Mutating a nanobody against HspQ

The target is heat shock protein HspQ from Candidatus Marinimicrobia.

Target sequence: MAYKFKIGHVVHHQRYDYFGVIFHADEVCRAEDRWYYRNRTQPTRQQPWYNVLVDGGSETYVAEENLEFDRTGKRIVHPMLNQMFLSYHDGRYFEMSLN

Starting nanobody, numbered sequentially along the chain: EVQLQASGGGLVQAGGSLRLSCAASGRTFSINTVAWFRQAPGKEREFVTAINWILNKTSYTDSVKGRFTISRDNAKNTVYLEMNSLKPEDTAVYYCATIILGPFDFTTGEDDYDYWGQGTQVTVSS

Co-folded model of the target and the binder:
């Protein structure tokens, strides 16, 4: 599967209108059926799914089709952000300094 | 894994107020929704209220609207339930529960909640 987003990309969730930072990706949905069917919708499992640190706190697991690149350039506030990433450049956080 | 600790219950006269706390520990950054449920003696556990982190929404069962307020303090990883104008019918063991990894719409079904705290007793005397 080709991934639309990379680790550290800032993304926007289209349906729920929140922003976050990708910190993990799966080629297909790896969630158990119980979790998957609790969601309001069931996007196909046969696409990339991402773990996202949500601005303001929390974590989500989201199908690629529900995400778009952030166009605002706002920084994300999350308690785990500085533990996972060291720098930020042009819509993406990086696990190490760019310098 | 998330651990929840409910506290703040007690005995209060009808018309009185109490504030319950649900303190979270462990993988708290995964919390999507925190809800309060209650169980009166001889009755099924019922949904009371919930607050959703991602959707910035609250929901209340009809019998508590206008009397109860749910809120959160992210710095303390704690959710509060302010209960005002208490009635004897509010007497129950109150439980907090959470759903991790969102986003979900609100749910009132107890089977949809991933982690549960121990209950705290609220007793409202006439």
């Amino acid at each position: 599967m080709a991934y639309k987003f990379k680790i550290g990309h800032v993304v926007h969730h289209q349906r729920y209108d929140y922003f976050g930072v990708i910190f993990h990706a799966d080629e297909v949905c790896r969630a158990e059926d119980r979790w998957y069917y609790r969601n309001r919708t069931q996007p196909t499992r046969q696409q990339p799914w991402y773990n996202v640190l949500v601005d303001g706190g929390s974590e989500t697991y989201v199908a690629e089709e529900n995400l778009e690149f952030d166009r605002t350039g706002k920084r994300i506030v999350h308690p785990m952000l500085n533990q996972m990433f060291l720098s930020y450049h042009d819509g993406r956080y990086f696990e190490m300094s760019l310098n | 894994e998330v651990q929840l600790q409910a506290s703040g219950g007690g005995l209060v006269q009808a018309g009185g107020s109490l504030r319950l706390s649900c303190a979270a520990s462990g993988r708290t950054f995964s919390i999507n929704t925190v809800a309060w449920f209650r169980q009166a003696p001889g009755k099924e556990r019922e949904f009371v209220t919930a607050i959703n982190w991602i959707l910035n929404k609250t929901s209340y069962t009809d019998s508590v609207k206008g009397r109860f307020t749910i809120s959160r303090d992210n710095a303390k990883n704690t959710v509060y339930l302010e209960m005002n104008s208490l009635k004897p019918e509010d007497t129950a063991v109150y439980y907090c529960a959470t759903i991790i990894l969102g986003p979900f719409d609100f749910t009132t079904g107890e089977d949809d909640y991933d982690y549960w705290g121990q209950g705290t007793q609220v007793t409202v005397s006439s």

Every structure and every effect on binding described here comes from computation rather than from an experiment.

Trial 1. The starting nanobody, our first template, receives G102→E in CDR3, where the glycine hydrogen-bonds backbone to backbone with target E59 and Y61. The predicted effect is essentially neutral, and the template stays. E102 gives up those bonds but packs against target W35 and N39 and hydrogen-bonds to N39. Several CDR1 contacts disappear while others form elsewhere, so gains and losses probably cancel.

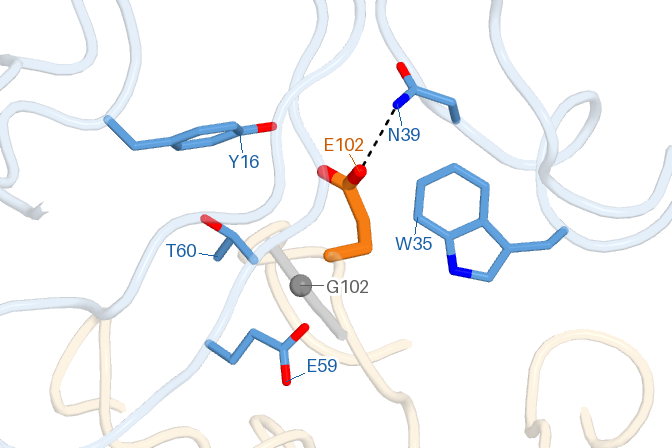
G102→E beside target W35, N39 and E59, with the old side chain in gray, the new one in orange and target residues in blue. These views use one predicted model apiece and draw its polar contacts as dashes; a bond that most other predictions lack is treated as absent in the text.

Trial 2. Next is F29→W + D112→Y + Y113→N. In CDR1, F29 lies against target L53, E59, H78 and M80 and pairs with the backbone of S58 and E59. In CDR3, D112 packs on target R38 and bonds to it through its backbone, while Y113 has no steady contact. The modelled interaction gets much weaker. No reliable pose emerges, and the loss cannot be assigned to any one mutation.

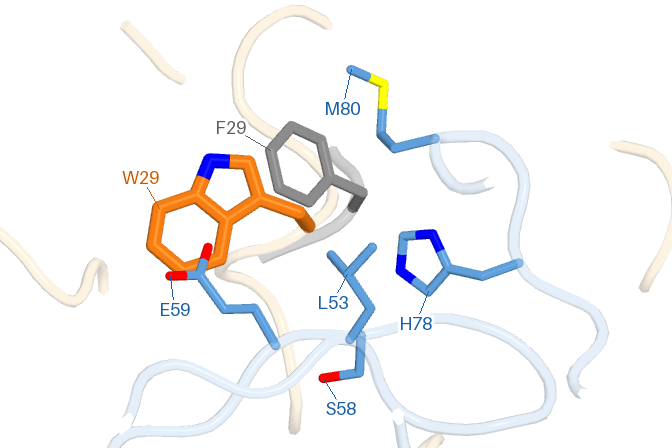
F29→W overlaid on the template's pose, with target L53, E59, H78 and M80.

Trial 3. I31→R changes a CDR1 residue whose backbone hydrogen-bonds to target S58. The predicted effect is strongly negative, leaving no dependable model of the complex. A backbone bond needs no particular side chain, so the contact alone does not explain this. Perhaps isoleucine helps shape the loop, or a long, charged arginine cannot be accommodated here.

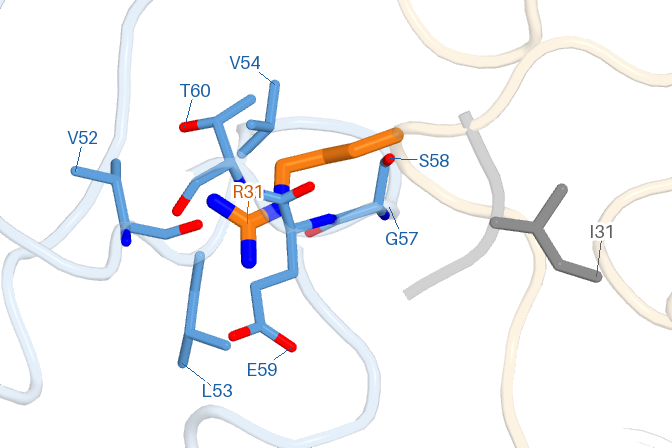
I31→R overlaid on the template's pose, near target V54, S58 and T60.

Trial 4. In S30→L + L55→S + I100→Y, the old binder residues are a CDR1 serine bonded to target E59, a CDR2 leucine resting on target Y16, and a CDR3 isoleucine that grazes target W35. Together they make the modelled interaction far weaker, and the nanobody's placement becomes uncertain. Losing a hydroxyl at 30, losing a hydrophobic contact at 55 and adding bulk at 100 are all plausible causes.

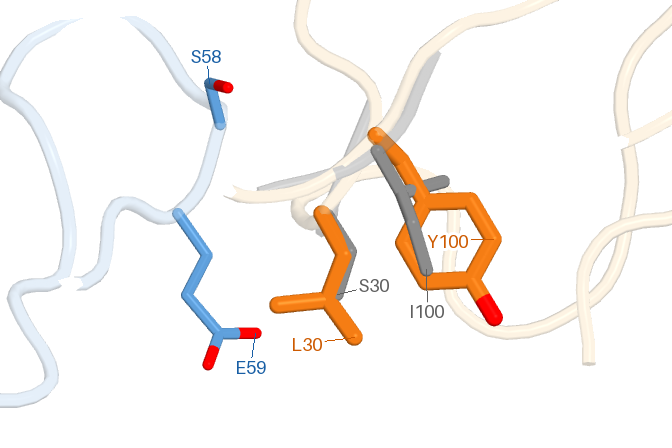
S30→L and I100→Y overlaid on the template's pose, with target S58 and E59.

Trial 5. The combination is F29→W + G102→Q + F104→P. F29 sits on the target's L53, H78 and M80 patch, G102 pairs with the backbone of target E59 and Y61, and F104 in CDR3 leans on target W35, R38 and N39. The modelled interaction gets stronger, and this becomes the template. W29 now also reaches target F23, suggesting that this largely hydrophobic patch has room for an indole. Q102 packs against target W35 and R38 and hydrogen-bonds to R38, P104 rests on target Y16 and Y18, and binder L101 takes over the backbone bond to Y61. The credit cannot be divided, but W29 by itself seems an unlikely explanation for trial 2.

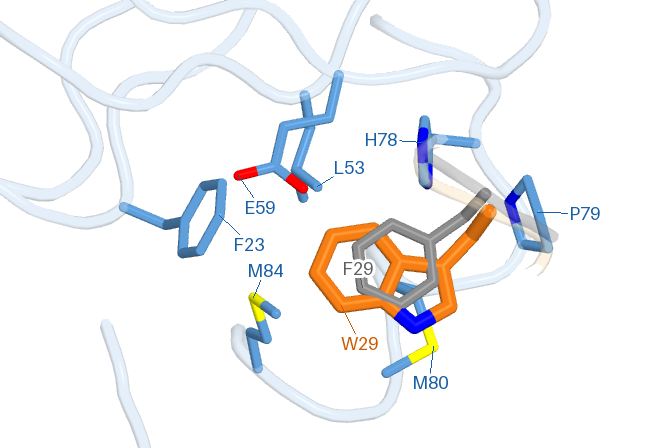
F29→W among target F23, L53, H78, M80 and M84.

Trial 6. L101→I + Q102→G + D105→N falls entirely within CDR3. L101 packs on target W35 and E59 and pairs with Y61, Q102 engages target W35 and R38, and D105 forms a salt bridge with target R40. The predicted effect is sharply negative, and no trustworthy pose remains. Branching close to the backbone at 101 could disturb the loop, though the other two mutations also remove interactions.

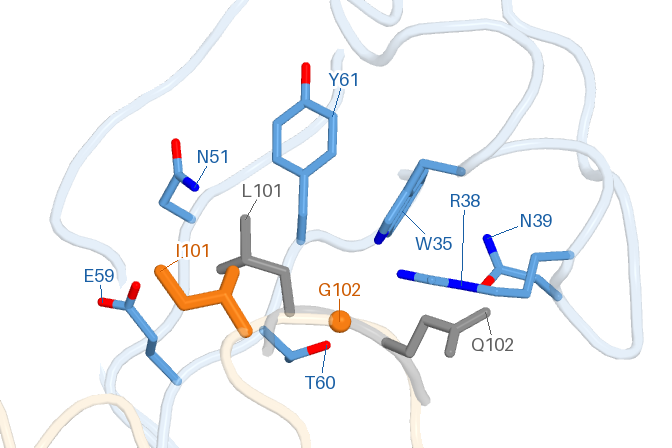
L101→I and Q102→G, with target W35, R38, E59 and Y61.

Trial 7. W29→F + L101→P + P104→F restores two starting residues and places a proline in CDR3. In the template, W29 covers the patch around target F23, L101 meets target W35, E59 and Y61, and P104 touches target Y16 and Y18. The modelled interaction weakens greatly, with no convincing placement. Both phenylalanines were compatible with the starting pose, so I suspect P101, which lacks an amide hydrogen and restricts the backbone. It is not tested alone, however.

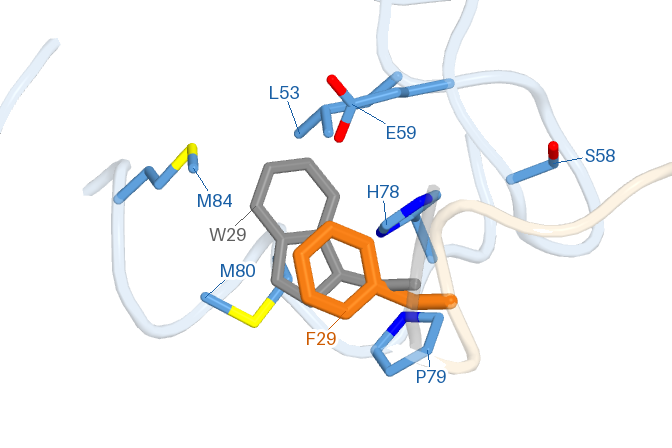
W29→F beside target L53, H78, M80 and M84.

Trial 8. Now consider N52→E + Q102→G + D105→N. N52 in CDR2 has no steady contact, Q102 lies against target W35 and R38, and D105 is paired with target R40. Here the predicted effect is positive, and all three mutations enter the template. G102 makes backbone bonds to target W35 and E59, and binder L101 gains one to W35 and packs on target Y61. E52 still has no steady partner, and N105 only brushes target R38, N39 and R40, so the salt bridge appears dispensable. Trial 6 shares two of these mutations, which points to I101 as the problem there, unless E52 helps in some unseen way.

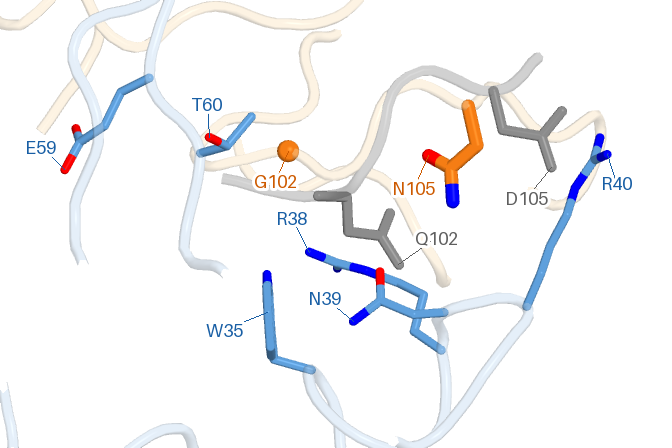
Q102→G and D105→N near target W35, R38, R40 and E59.

Trial 9. W29→F + W53→F + D112→T alters all three CDRs. W29 spans target F23, L53, E59, H78 and M80, binder W53 rests on target S58, and D112 contacts target R38. The modelled interaction becomes much weaker. F29 no longer reaches target F23 or L53, F53 scarcely meets S58, and binder G102 loses its bond to target E59. T112 retains the R38 contacts, so reduced packing by the smaller rings is the more likely cause.

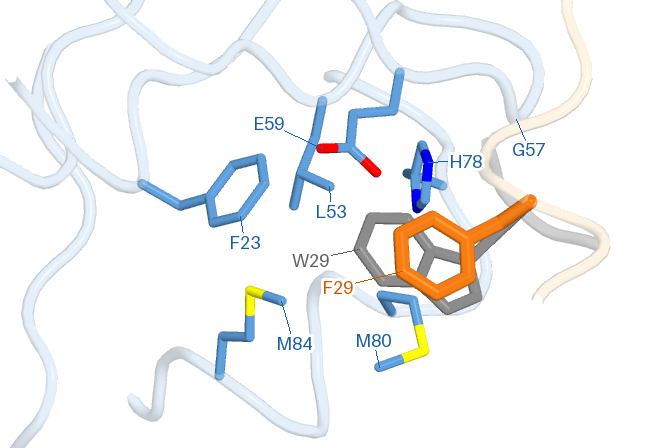
W29→F with target F23, L53, H78 and M80.

Trial 10. D112→N is made alone, at a residue that packs on target R38 and bonds to it through the backbone. The modelled interaction strengthens, and N112 joins the template. Its own contacts are unchanged, but binder I100 gains a backbone bond to target R38, L101 packs on target W35, and P103 on target Y16, while P104 leaves target Y18. The aspartate made no salt bridge here, so its charge may have contributed little. The gain seems to come from CDR3 settling differently, for reasons the contacts do not reveal.

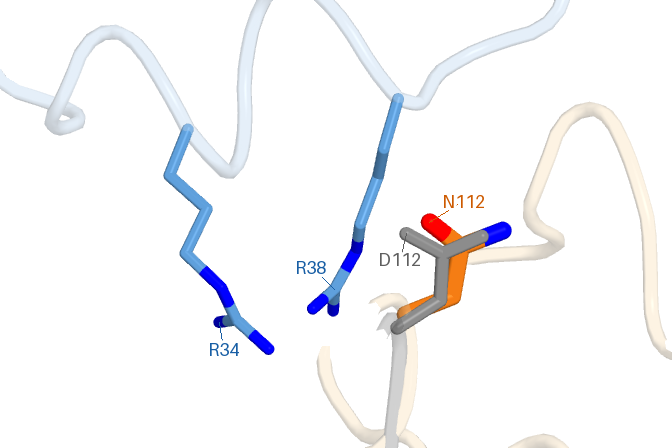
D112→N next to target R34 and R38.

Trial 11. S30→G removes a CDR1 side chain that hydrogen-bonds to and packs against target E59. A large negative effect is predicted. G30 still bonds to E59 through its backbone, but binder W29 loses its bond to target S58, and I100 and L101 lose their newly gained contacts with target R38 and W35. The serine hydroxyl suits a carboxylate partner and probably steadies the loop, whereas glycine lets it move.

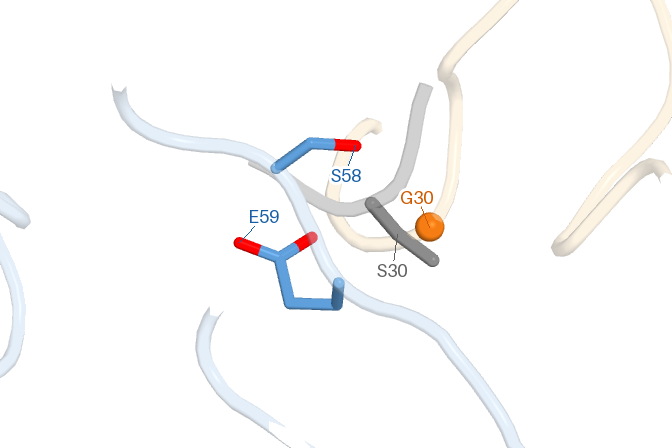
S30→G beside target S58 and E59.

Trial 12. With G102→S, a small side chain is added where the glycine pairs with the backbone of target E59. The modelled interaction gets far weaker. S102 hydrogen-bonds to target W35, R38 and N39, yet the E59 pairing goes, as do the contacts of binder I100 with R38 and L101 with W35. The new bonds apparently fail to repay that rearrangement. Glutamate and glutamine were tolerated in earlier templates, so the preference for glycine may depend on the rest of the loop.

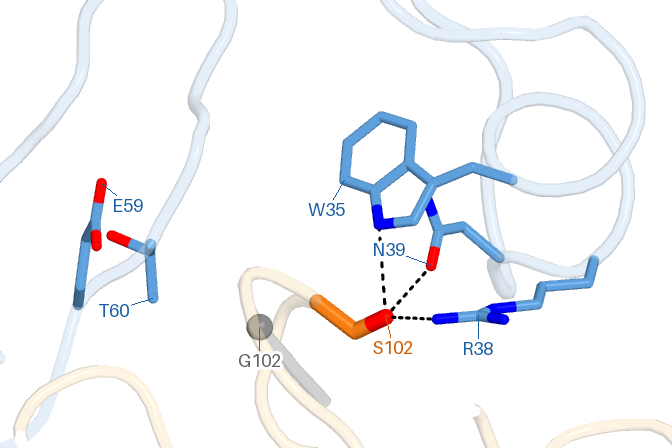
G102→S among target W35, R38, N39 and E59.

Trial 13. Before I31→K + I54→F + D114→N, the I31 backbone bonds to target S58, I54 in CDR2 packs on target Y18 and V54, and D114 in CDR3 forms salt bridges with target R34 and R38. The predicted effect is heavily negative, and the complex cannot be modelled with confidence. K31 recalls the arginine of trial 3, but crowding at 54 or the loss of charge at 114 could matter as much.

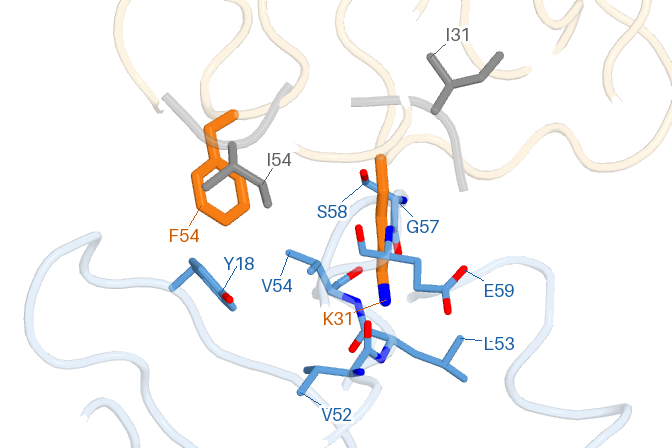
I54→F and I31→K overlaid on the template's pose, with target Y18, V54 and S58.

Trial 14. S30→Y + I31→V + L101→F replaces the binder's contacts with target E59 at 30, with S58 at 31, and with W35 and E59 at 101. The result is a much weaker modelled interaction without a settled pose. Aromatic rings at 30 and 101 may both be too bulky beside target E59, although neither is isolated.

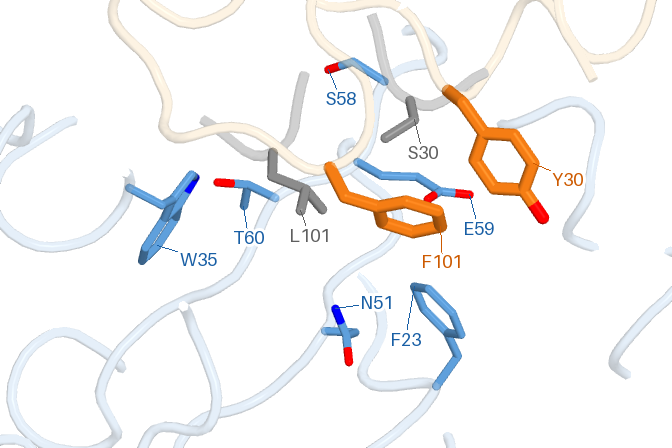
L101→F and S30→Y, with target W35, S58 and E59.

Trial 15. I99→E + L101→F + N105→P stays within CDR3. I99 just grazes target R38, and L101 sits against target W35 and E59. In this template, N105 bonds to the backbone of target R38 and packs on R38 and R40. The predicted effect is very negative, with no credible pose. Any attraction between E99 and target R38 is evidently insufficient, and P105 or F101 may distort the loop.

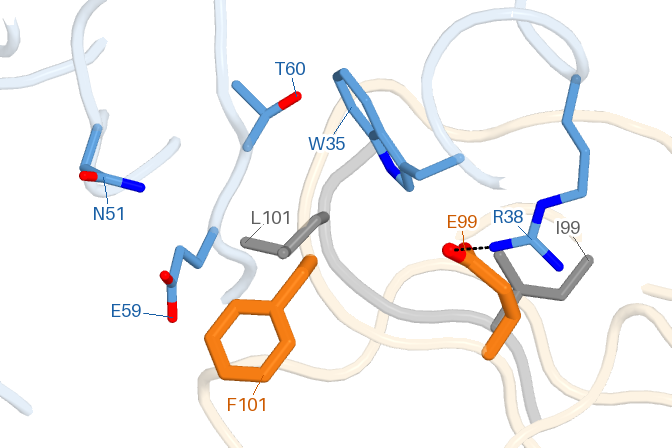
L101→F and I99→E near target W35, R38 and E59.

Trial 16. I54→W + G102→T + N112→E changes binder residues touching, in turn, target Y18 and V54, the E59 backbone, and R38. The modelled interaction is greatly weakened, and the binding mode is unresolved. T102 may repeat the trouble seen with serine, W54 may be too large, and E112 restores a charge whose removal was favorable. Their contributions cannot be separated.

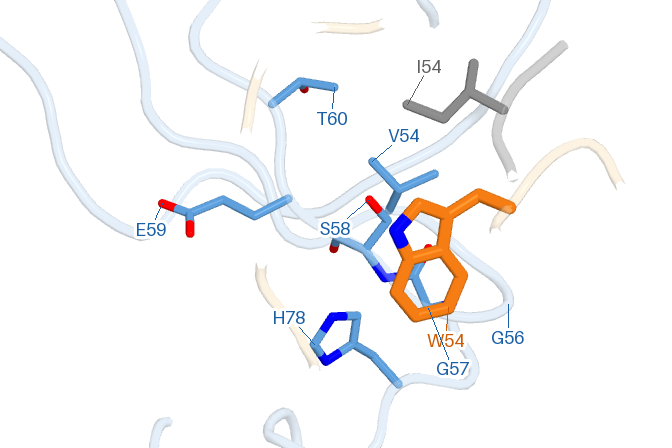
I54→W overlaid on the template's pose, near target V54, S58 and T60.

The best design is the template from trial 10, carrying F29→W + N52→E + F104→P + D105→N + D112→N. Its modelled interaction is far stronger than that of the starting nanobody, and its interface is confidently predicted.

Final sequence: EVQLQASGGGLVQAGGSLRLSCAASGRTWSINTVAWFRQAPGKEREFVTAIEWILNKTSYTDSVKGRFTISRDNAKNTVYLEMNSLKPEDTAVYYCATIILGPPNFTTGEDNYDYWGQGTQVTVSS

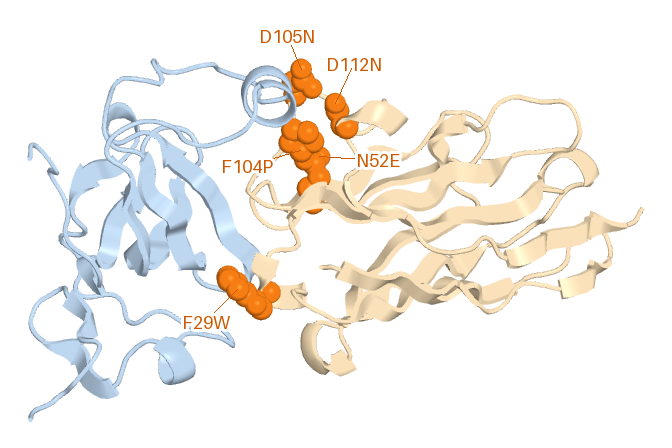
The final complex, with the target in pale blue, the binder in pale orange and side chains that differ from the start as orange spheres.

Against HspQ, the predictions favor a binder that grips the strand around target S58 and E59 with both CDR1 and CDR3. In CDR1, that means a large aromatic at 29 for the target's F23, L53, H78 and M80 patch, with tryptophan in every improved design. It also means serine at 30, isoleucine at 31 and an R27 salt bridge to target E59. In CDR2, W53 covers target S58, while aliphatic I54 and L55 meet target Y18, V54 and Y16.

In CDR3, the predictions favor leucine at 101 against target W35, glycine at 102 in the final loop, and P103 against target Y16. Around the target's R34, R38 and R40, the best design uses backbone bonds, neutral asparagines at 105 and 112, and D114 for salt bridges, so a basic surface need not call for acids everywhere. The clearest things to avoid are arginine at 31, glycine at 30 and, in this loop, serine at 102. Replacing L101 or putting an aromatic at 54 also looks unfavorable, though those mutations were only tried alongside others.